The binder covers a patch of a response regulator transcription factor from a Chloroflexota bacterium, where a helical face of small and hydrophobic residues meets loops carrying acidic and basic side chains. The target sequence may represent a single domain of the protein.

Target: MEPVTVLIVDDCPAARDGIRSILKTHADIRVVGEAEDALSGLEQALRLKPRIVLMDFQMPGTDVAEATRLVKESSPGTKVLGMLVHSAHIAPALAAGADGYLMKDAGRRELCRKILETAGGF

Starting design, a 93-residue minibinder: MSLLELIEEIAEEIVESFAEKLGDEELAEEFKEKFEEYLEEQGEEFADKIEKEFEEDDFTEEQKLALVKYEVFRLVFKFYEDFLEELEKEKKQ

A model of the two together, with the target as the first chain:
């Protein structure tokens, strides 16, 4: 069985390290790349075609909504899971085309469950 | 090294990363000082919660480190968001 491939897009090194570290404990999930801004995230998503993009919607100085739309248009097999800080950001993330969302402070079990659930709809 | 000492070591790196995002040296120092105080008061309880997680699952030593890194990130992230909220409240006064 092939693991679910994940690209982490987040400008915060601590977030990327923490998420990568915990996802490595799950054999069903494999982190295939990391990006620190929306443009690099888009470029990697199109190249790597991961099953899941974990997209931080709070990254400053970058157009995350546009990157999300372009990922969905150019790599339709890729699901985008929005990482959100506040519930007010849910509607904008879904409007940009995110296939689901997760609060950025989600516990490890919720993070992994949501990744696998979102990938399963693929 | 004790679990609390490991937590403190990991937190130091993560706290610094978030302090840099504030973009203001005085705010960065205030954030770091407040988090240090928080950890002095709550660190043992936080460590106990993590220890219970170790008891609930059969983690390897590598997986325990991963759990600690993730949980400390979550703690600092929450504290940072609360810090930002308090700053916004003060500005509205």
């Amino acid at each position: 069985m092939e693991p679910v491939t994940v690209l982490i897009v987040d400008d915060c090194p601590a977030a990327r390290d923490g998420i990568r570290s915990i996802l490595k404990t799950h054999a069903d999930i494999r982190v295939v790349g990391e990006a620190e801004d929306a443009l690099s995230g888009l470029e990697q998503a199109l190249r790597l075609k991961p099953r899941i993009v974990l997209m931080d919607f709070q990254m400053p100085g970058t157009d995350v909504a546009e990157a999300t739309r372009l990922v969905k248009e150019s790599s339709p097999g890729t699901k985008v899971l929005g990482m959100l800080v506040h519930s007010a950001h849910i509607a904008p993330a879904l409007a940009a085309g995110a296939d689901g969302y997760l609060m950025k402070d989600a516990g490890r079990r919720e993070l992994c469950r949501k990744i696998l659930e979102t990938a399963g709809g693929f | 090294m004790s679990l609390l000492e490991l937590i403190e070591e990991i937190a130091e790196e993560i706290v610094e990363s978030f302090a840099e995002k504030l973009g203001d040296e005085e705010l960065a120092e205030e954030f770091k000082e407040k988090f240090e105080e928080y950890l002095e008061e709550q660190g043992e309880e936080f460590a106990d919660k993590i220890e219970k997680e170790f008891e609930e699952d059969d983690f390897t030593e590598e997986q325990k480190l991963a759990l600690v890194k993730y949980e400390v990130f979550r703690l600092v992230f929450k504290f940072y968001e609360d810090f930002l909220e308090e700053l916004e409240k003060e500005k509205k006064q």

The binder's third helix lies across the target's A14 to T25 and K104 to L111. Its first helix reaches the target's D11 and C12, while acidic residues around the end of its second helix face the target's R108 and R109.

All structures and outcomes here are computational predictions, and none has been tested in the laboratory. Each candidate carries substitutions in the binder and is compared with the parent, the best design up to that point.

## Candidate 1

F59->S is expected to hurt. In the parent, this loop phenylalanine rests against the target's R108, whereas serine makes no lasting contact. Binder E56 also loses its salt bridge to target R109, and contact with target I22 passes from binder L67 to A66. The ring may help seat this edge of the binder. The parent stays.

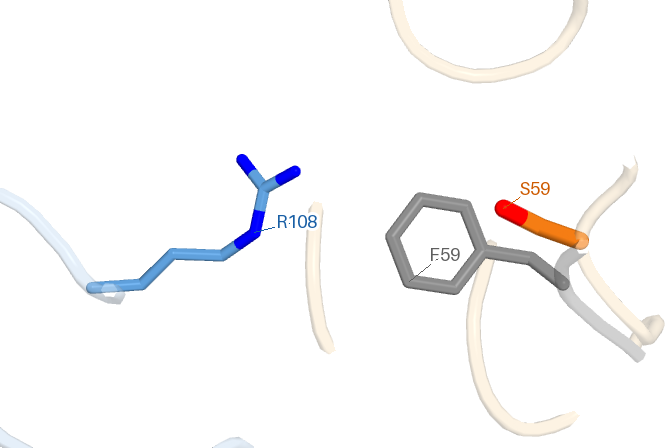
F59->S beside target R108, with the old side chain in gray, the new one in orange and target residues in blue. Throughout, dashed lines are the polar contacts of just the one model drawn; the text counts only contacts that most of the models share.

## Candidate 2

S17->D leaves predicted binding about the same. The serine, on the first helix, only grazes the target's C12, P13 and A14, and aspartate stays just as loosely near P13 and A14. The added charge finds no partner, and the substitution is not kept.

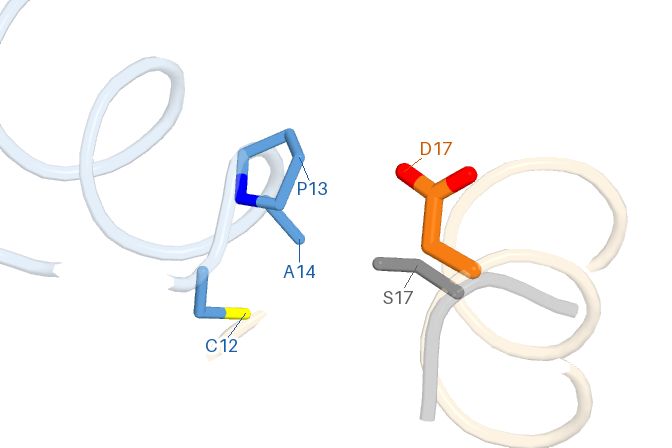
S17->D near target C12, P13 and A14.

## Candidate 3

With S17->A/F73->Y/R74->K, the modelled interface deteriorates sharply, and the binder can no longer be placed reliably. In the parent's third helix, F73 covers the target's A14 and A15, and R74 hydrogen-bonds to the backbone of target D105 and A106. Lysine may not reproduce arginine's spread of hydrogen-bond donors, and tyrosine brings a hydroxyl to a nonpolar spot. No substitution can be blamed individually, and all are dropped.

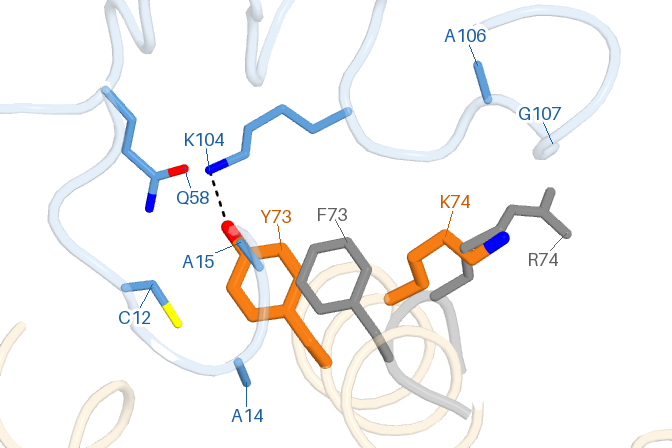
F73->Y and R74->K among target A14, A15, K104, A106 and G107.

## Candidate 4

F18->Y is computed to be favorable. Either ring on the first helix lies against the target's C12, and the new hydroxyl has no evident partner. Elsewhere, binder F73 trades target A14 for K104, and binder E56 loses its salt bridge to target R109. These shifts do not clearly explain the gain. This candidate becomes the parent.

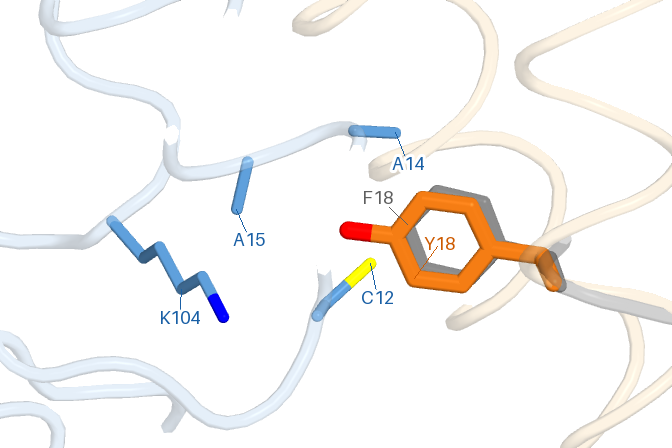
F18->Y with target C12, A14, A15 and K104.

## Candidate 5

Y70->F makes the modelled interaction much weaker. The third-helix tyrosine sits among the target's G18, I19, I22, G107, R108 and L111 and hydrogen-bonds to the backbone of target A106. Phenylalanine keeps most of that packing but loses the hydrogen bond and G18, while binder F73 lets go of target K104. Since only a hydroxyl is removed, its bond probably fixes the ring in this pocket. Y70 is retained.

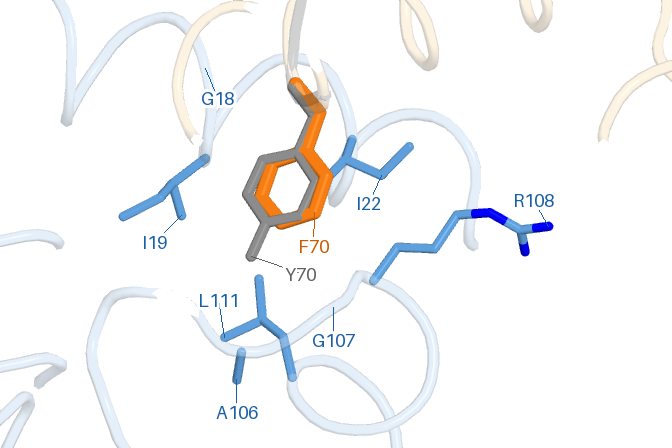
Y70->F among target G18, I19, I22, A106, G107, R108 and L111.

## Candidate 6

Predicted binding is far weaker with K21->R/A66->R/Y70->F, and no dependable arrangement of the complex emerges. In the parent, binder K21 pairs with target D11, and the small binder A66 fits against target S21, where arginine might be crowded. Removing the Y70 hydroxyl was already very costly alone, so the result says little about either arginine. The set is discarded.

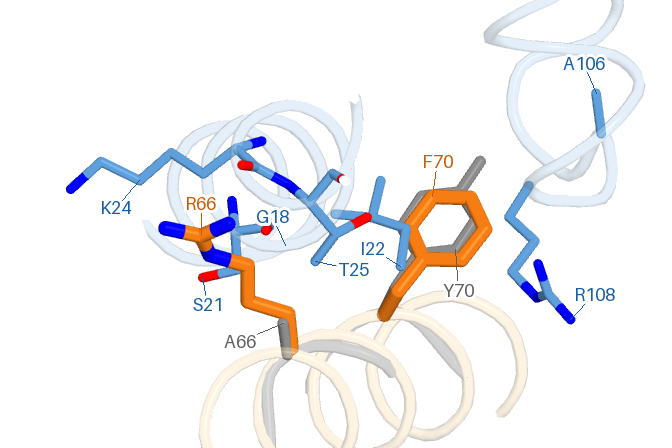
Y70->F and A66->R laid onto the parent's pose, near target S21, I22, T25, A106 and R108.

## Candidate 7

F73->H is computed to be strongly unfavorable, leaving the binder's position uncertain. The parent's phenylalanine lies against the target's A15 and K104. Histidine is smaller and more polar, and it is probably a poor cover for an alanine methyl group and the hydrocarbon stem of a lysine. The parent keeps F73.

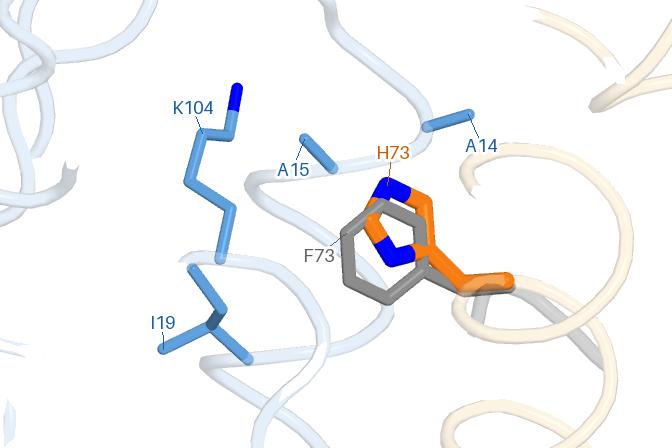
F73->H near target A14, A15, I19 and K104.

## Candidate 8

A66->L/Y70->P/E81->S is expected to hurt badly, and the prediction settles on no trustworthy complex. All these positions lie on the third helix, where the parent's A66 meets target S21 and its E81 meets target V85. Proline removes the pocket-filling ring at position 70 and tends to break helices, making it the likeliest cause, though it is not tested alone. None is kept.

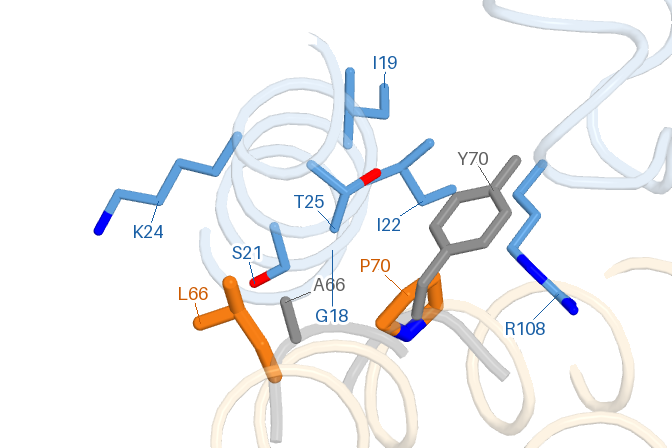
Y70->P and A66->L near target G18, I19, S21, I22 and R108.

## Candidate 9

The modelled interaction gets weaker with K78->Y. The third-helix lysine just reaches the target's D105, and tyrosine makes no persistent contact. Binder E56 and F59 regain target R109 and R108, respectively, but binder F73 loses target K104. Removing a positive charge near an aspartate may contribute to the decline. The parent is unchanged.

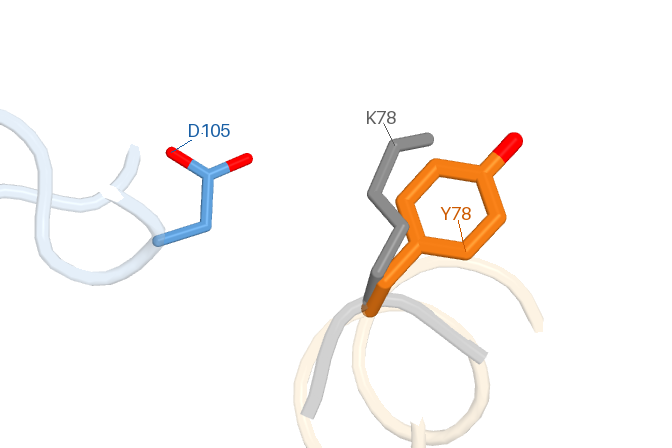
K78->Y beside target D105.

## Candidate 10

I14->S is expected to help. The first-helix isoleucine presses against the target's A14, while serine only brushes it, and no contact is gained elsewhere. A smaller side chain might let the helix settle more comfortably, but the contacts do not show why. The new parent carries S14 along with Y18.

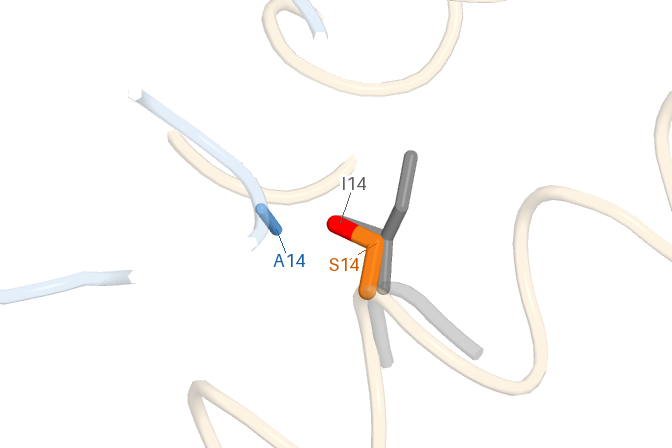
I14->S beside target A14.

## Candidate 11

F73->W makes little difference to the modelled interaction. Tryptophan keeps the phenylalanine's contacts with target A15 and K104 and extends to target A14 and I19. Taken with the histidine result, this suggests that the site accepts a large, mostly nonpolar ring but does not reward extra coverage. F73 remains.

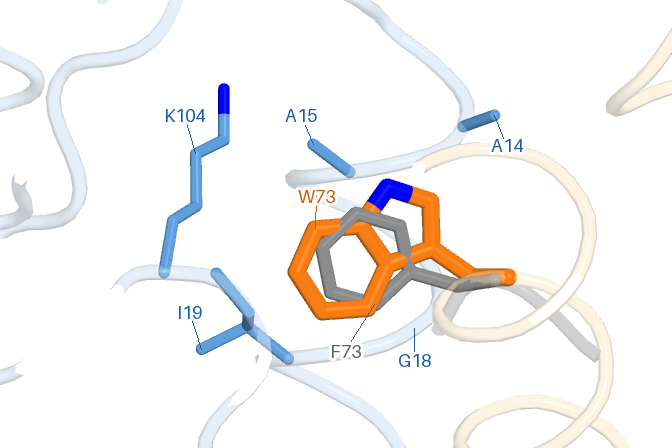
F73->W among target A14, A15, G18, I19 and K104.

## Candidate 12

With K21->N, predicted binding is weaker. The lysine reaches from the first helix to form a salt bridge with the target's D11. Asparagine, shorter and neutral, holds no regular contact with the target, so the lost charge pair is the likely explanation. The lysine is kept.

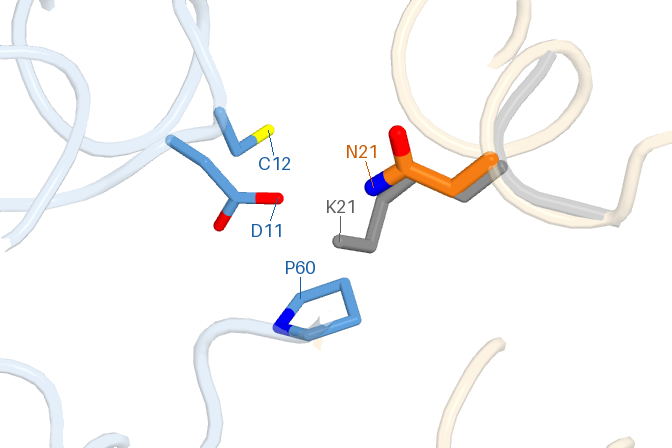
K21->N near target D11, C12 and P60.

## Candidate 13

Y18->E/K21->F/F77->H is computed to be highly unfavorable. Glutamate at position 18 scarcely reaches the target's C12, and phenylalanine at 21 exchanges the salt bridge with target D11 for packing against target Q58 and P60. On the third helix, histidine at 77 keeps target K104 but gives up V85 and D105.

Binder Y70 also loses target G18, while binder S17, A66 and F73 pick up target C12, I22 and I19, respectively. The new packing apparently cannot offset the losses, whose separate costs are unknown. The parent stands.

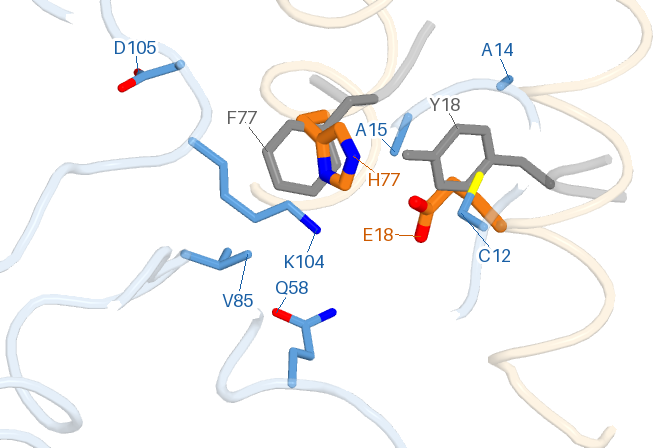
F77->H and Y18->E with target C12, V85, K104 and D105.

## Candidate 14

The modelled interface deteriorates greatly with S14->L/A66->V/E81->K, and the binder has no well-defined placement. Leucine restores bulk beside the target's A14, valine puts a branched side chain against target S21, and lysine reverses the charge next to target V85. Crowding is plausible, but the causes cannot be separated. The substitutions are set aside.

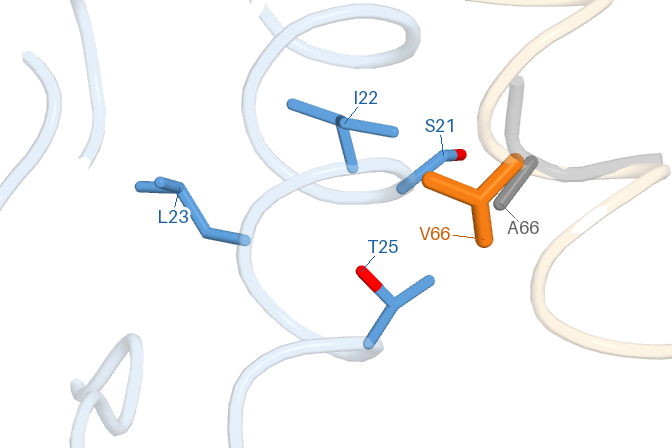
A66->V laid onto the parent's pose, near target S21, I22, L23 and T25.

## Candidate 15

S17->D/K69->R/K78->R makes the modelled interaction stronger. Where serine only skimmed the surface, binder D17 now lies against the target's P13 and A14 and hydrogen-bonds to the A14 backbone. Binder R69 keeps the lysine's contact with target S21 and adds a salt bridge to the target's own D17. Binder R78 turns a glancing contact with target D105 into a salt bridge, and binder Y18 gains target A14.

Arginine's reach and broad charged group may suit these aspartates, and a carboxylate is a natural partner for backbone amides at the start of a helix. However, S17->D alone was neutral in an earlier parent, so the credit belongs to the combination, which is carried forward whole.

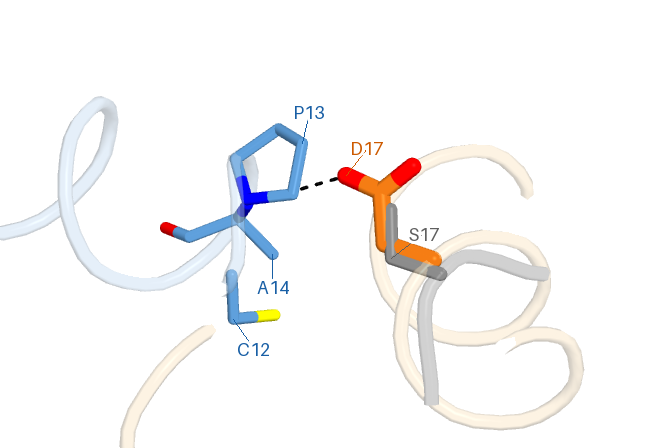
S17->D against target C12, P13 and A14.

## Candidate 16

Predicted binding is much weaker with Y70->A, and the complex cannot be modelled with confidence. Alanine can neither fill the space among the target's I19, I22, R108 and L111 nor reach the backbone of target A106. Like the phenylalanine result, this points to Y70 as an anchor, and it stays.

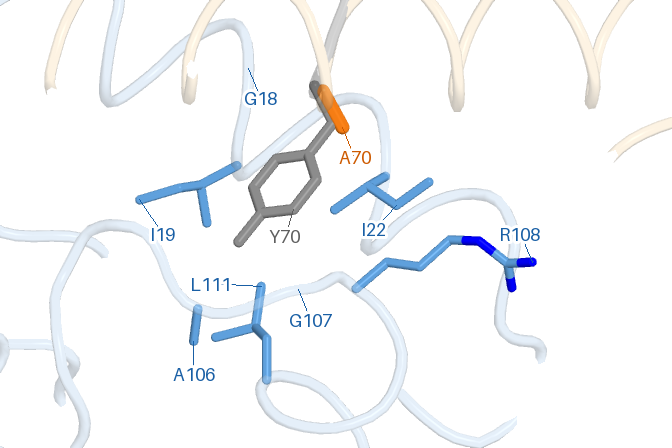
Y70->A laid onto the parent's pose, among target I19, I22, A106, R108 and L111.

## Candidate 17

F77->G is expected to hurt severely. The phenylalanine spans the target's V85, K104 and D105, and glycine holds none of them. On the first helix, binder Y18 loses target A14 and binder K21 loses target C12. Removing the ring probably leaves a gap, and glycine may also loosen the third helix. The parent keeps F77.

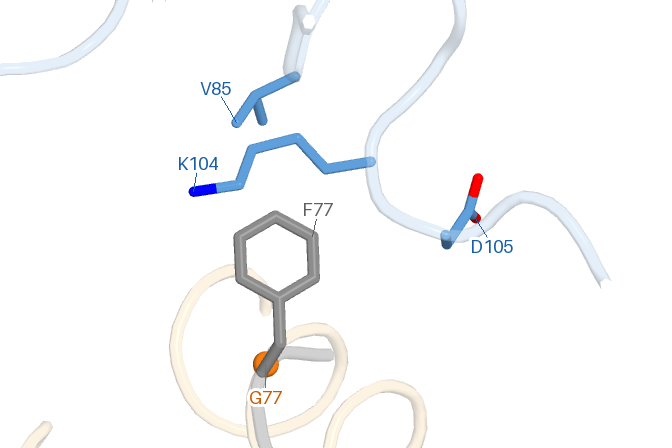
F77->G near target V85, K104 and D105.

## Candidate 18

D17->F is computed to be unfavorable. The ring lies against the target's D11, C12 and P13 but gives up the aspartate's packing and backbone hydrogen bond at target A14. Binder K21 moves from target C12 to P60 and binder A66 gains target I22, while binder Y18 loses target A14 and binder E56 loses target R109. A small polar group seems to fit here better than a bulky ring, and D17 is retained.

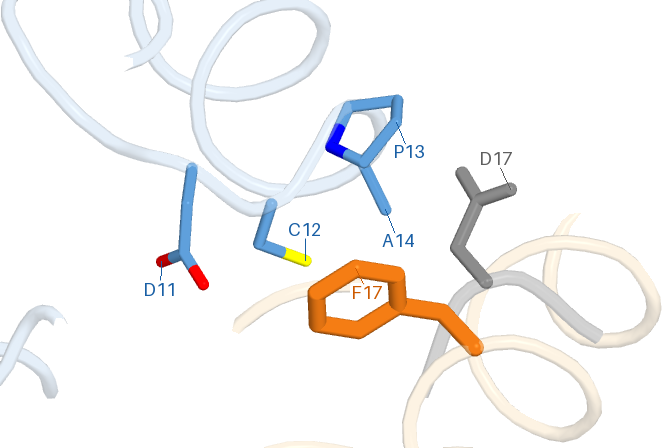
D17->F near target D11, C12, P13 and A14.

## What the predictions favor

The best design is candidate 15, which differs from the start by I14->S/S17->D/F18->Y/K69->R/K78->R. Its predicted binding is far stronger than the starting design's, and its interface is modelled with confidence.

Final design: MSLLELIEEIAEESVEDYAEKLGDEELAEEFKEKFEEYLEEQGEEFADKIEKEFEEDDFTEEQKLALVRYEVFRLVFRFYEDFLEELEKEKKQ

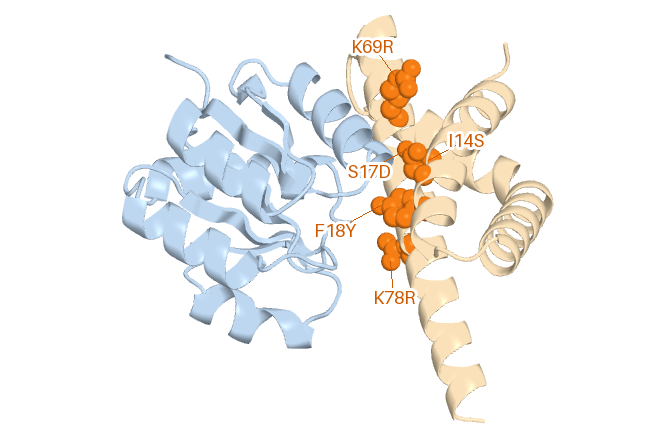
The final complex, with the target in pale blue, the binder in pale orange and the side chains that differ from the start as orange spheres.

The predictions favor an aromatic core on the binder's third helix. Position 70 wants tyrosine, with its ring against the target's I19, I22 and L111 and its hydroxyl at the target's A106 backbone. Position 73 wants a large nonpolar ring, phenylalanine or tryptophan, over target A15 and K104, and position 77 favors phenylalanine beside target V85. Binder R74 holds the target's backbone at D105 and A106, though it is never varied alone.

Around this core, the favored design matches the target's charges. Binder K21, R69 and R78 pair with target D11, D17 and D105, respectively, and binder E53, E56 and D57 face the target's R108 and R109. The first helix does best with a small serine at 14, tyrosine at 18 and, in the company of the new arginines, aspartate at 17.

The predictions argue against removing the Y70 hydroxyl, putting histidine at 73 or glycine at 77, trading K21 for asparagine or the positive charge at 78 for tyrosine, and placing a bulky ring at 17. Shrinking F59 to serine is also costly in the starting design. Larger residues at 66 and replacements at 81 appear only in unfavorable combinations, so their individual effects remain open.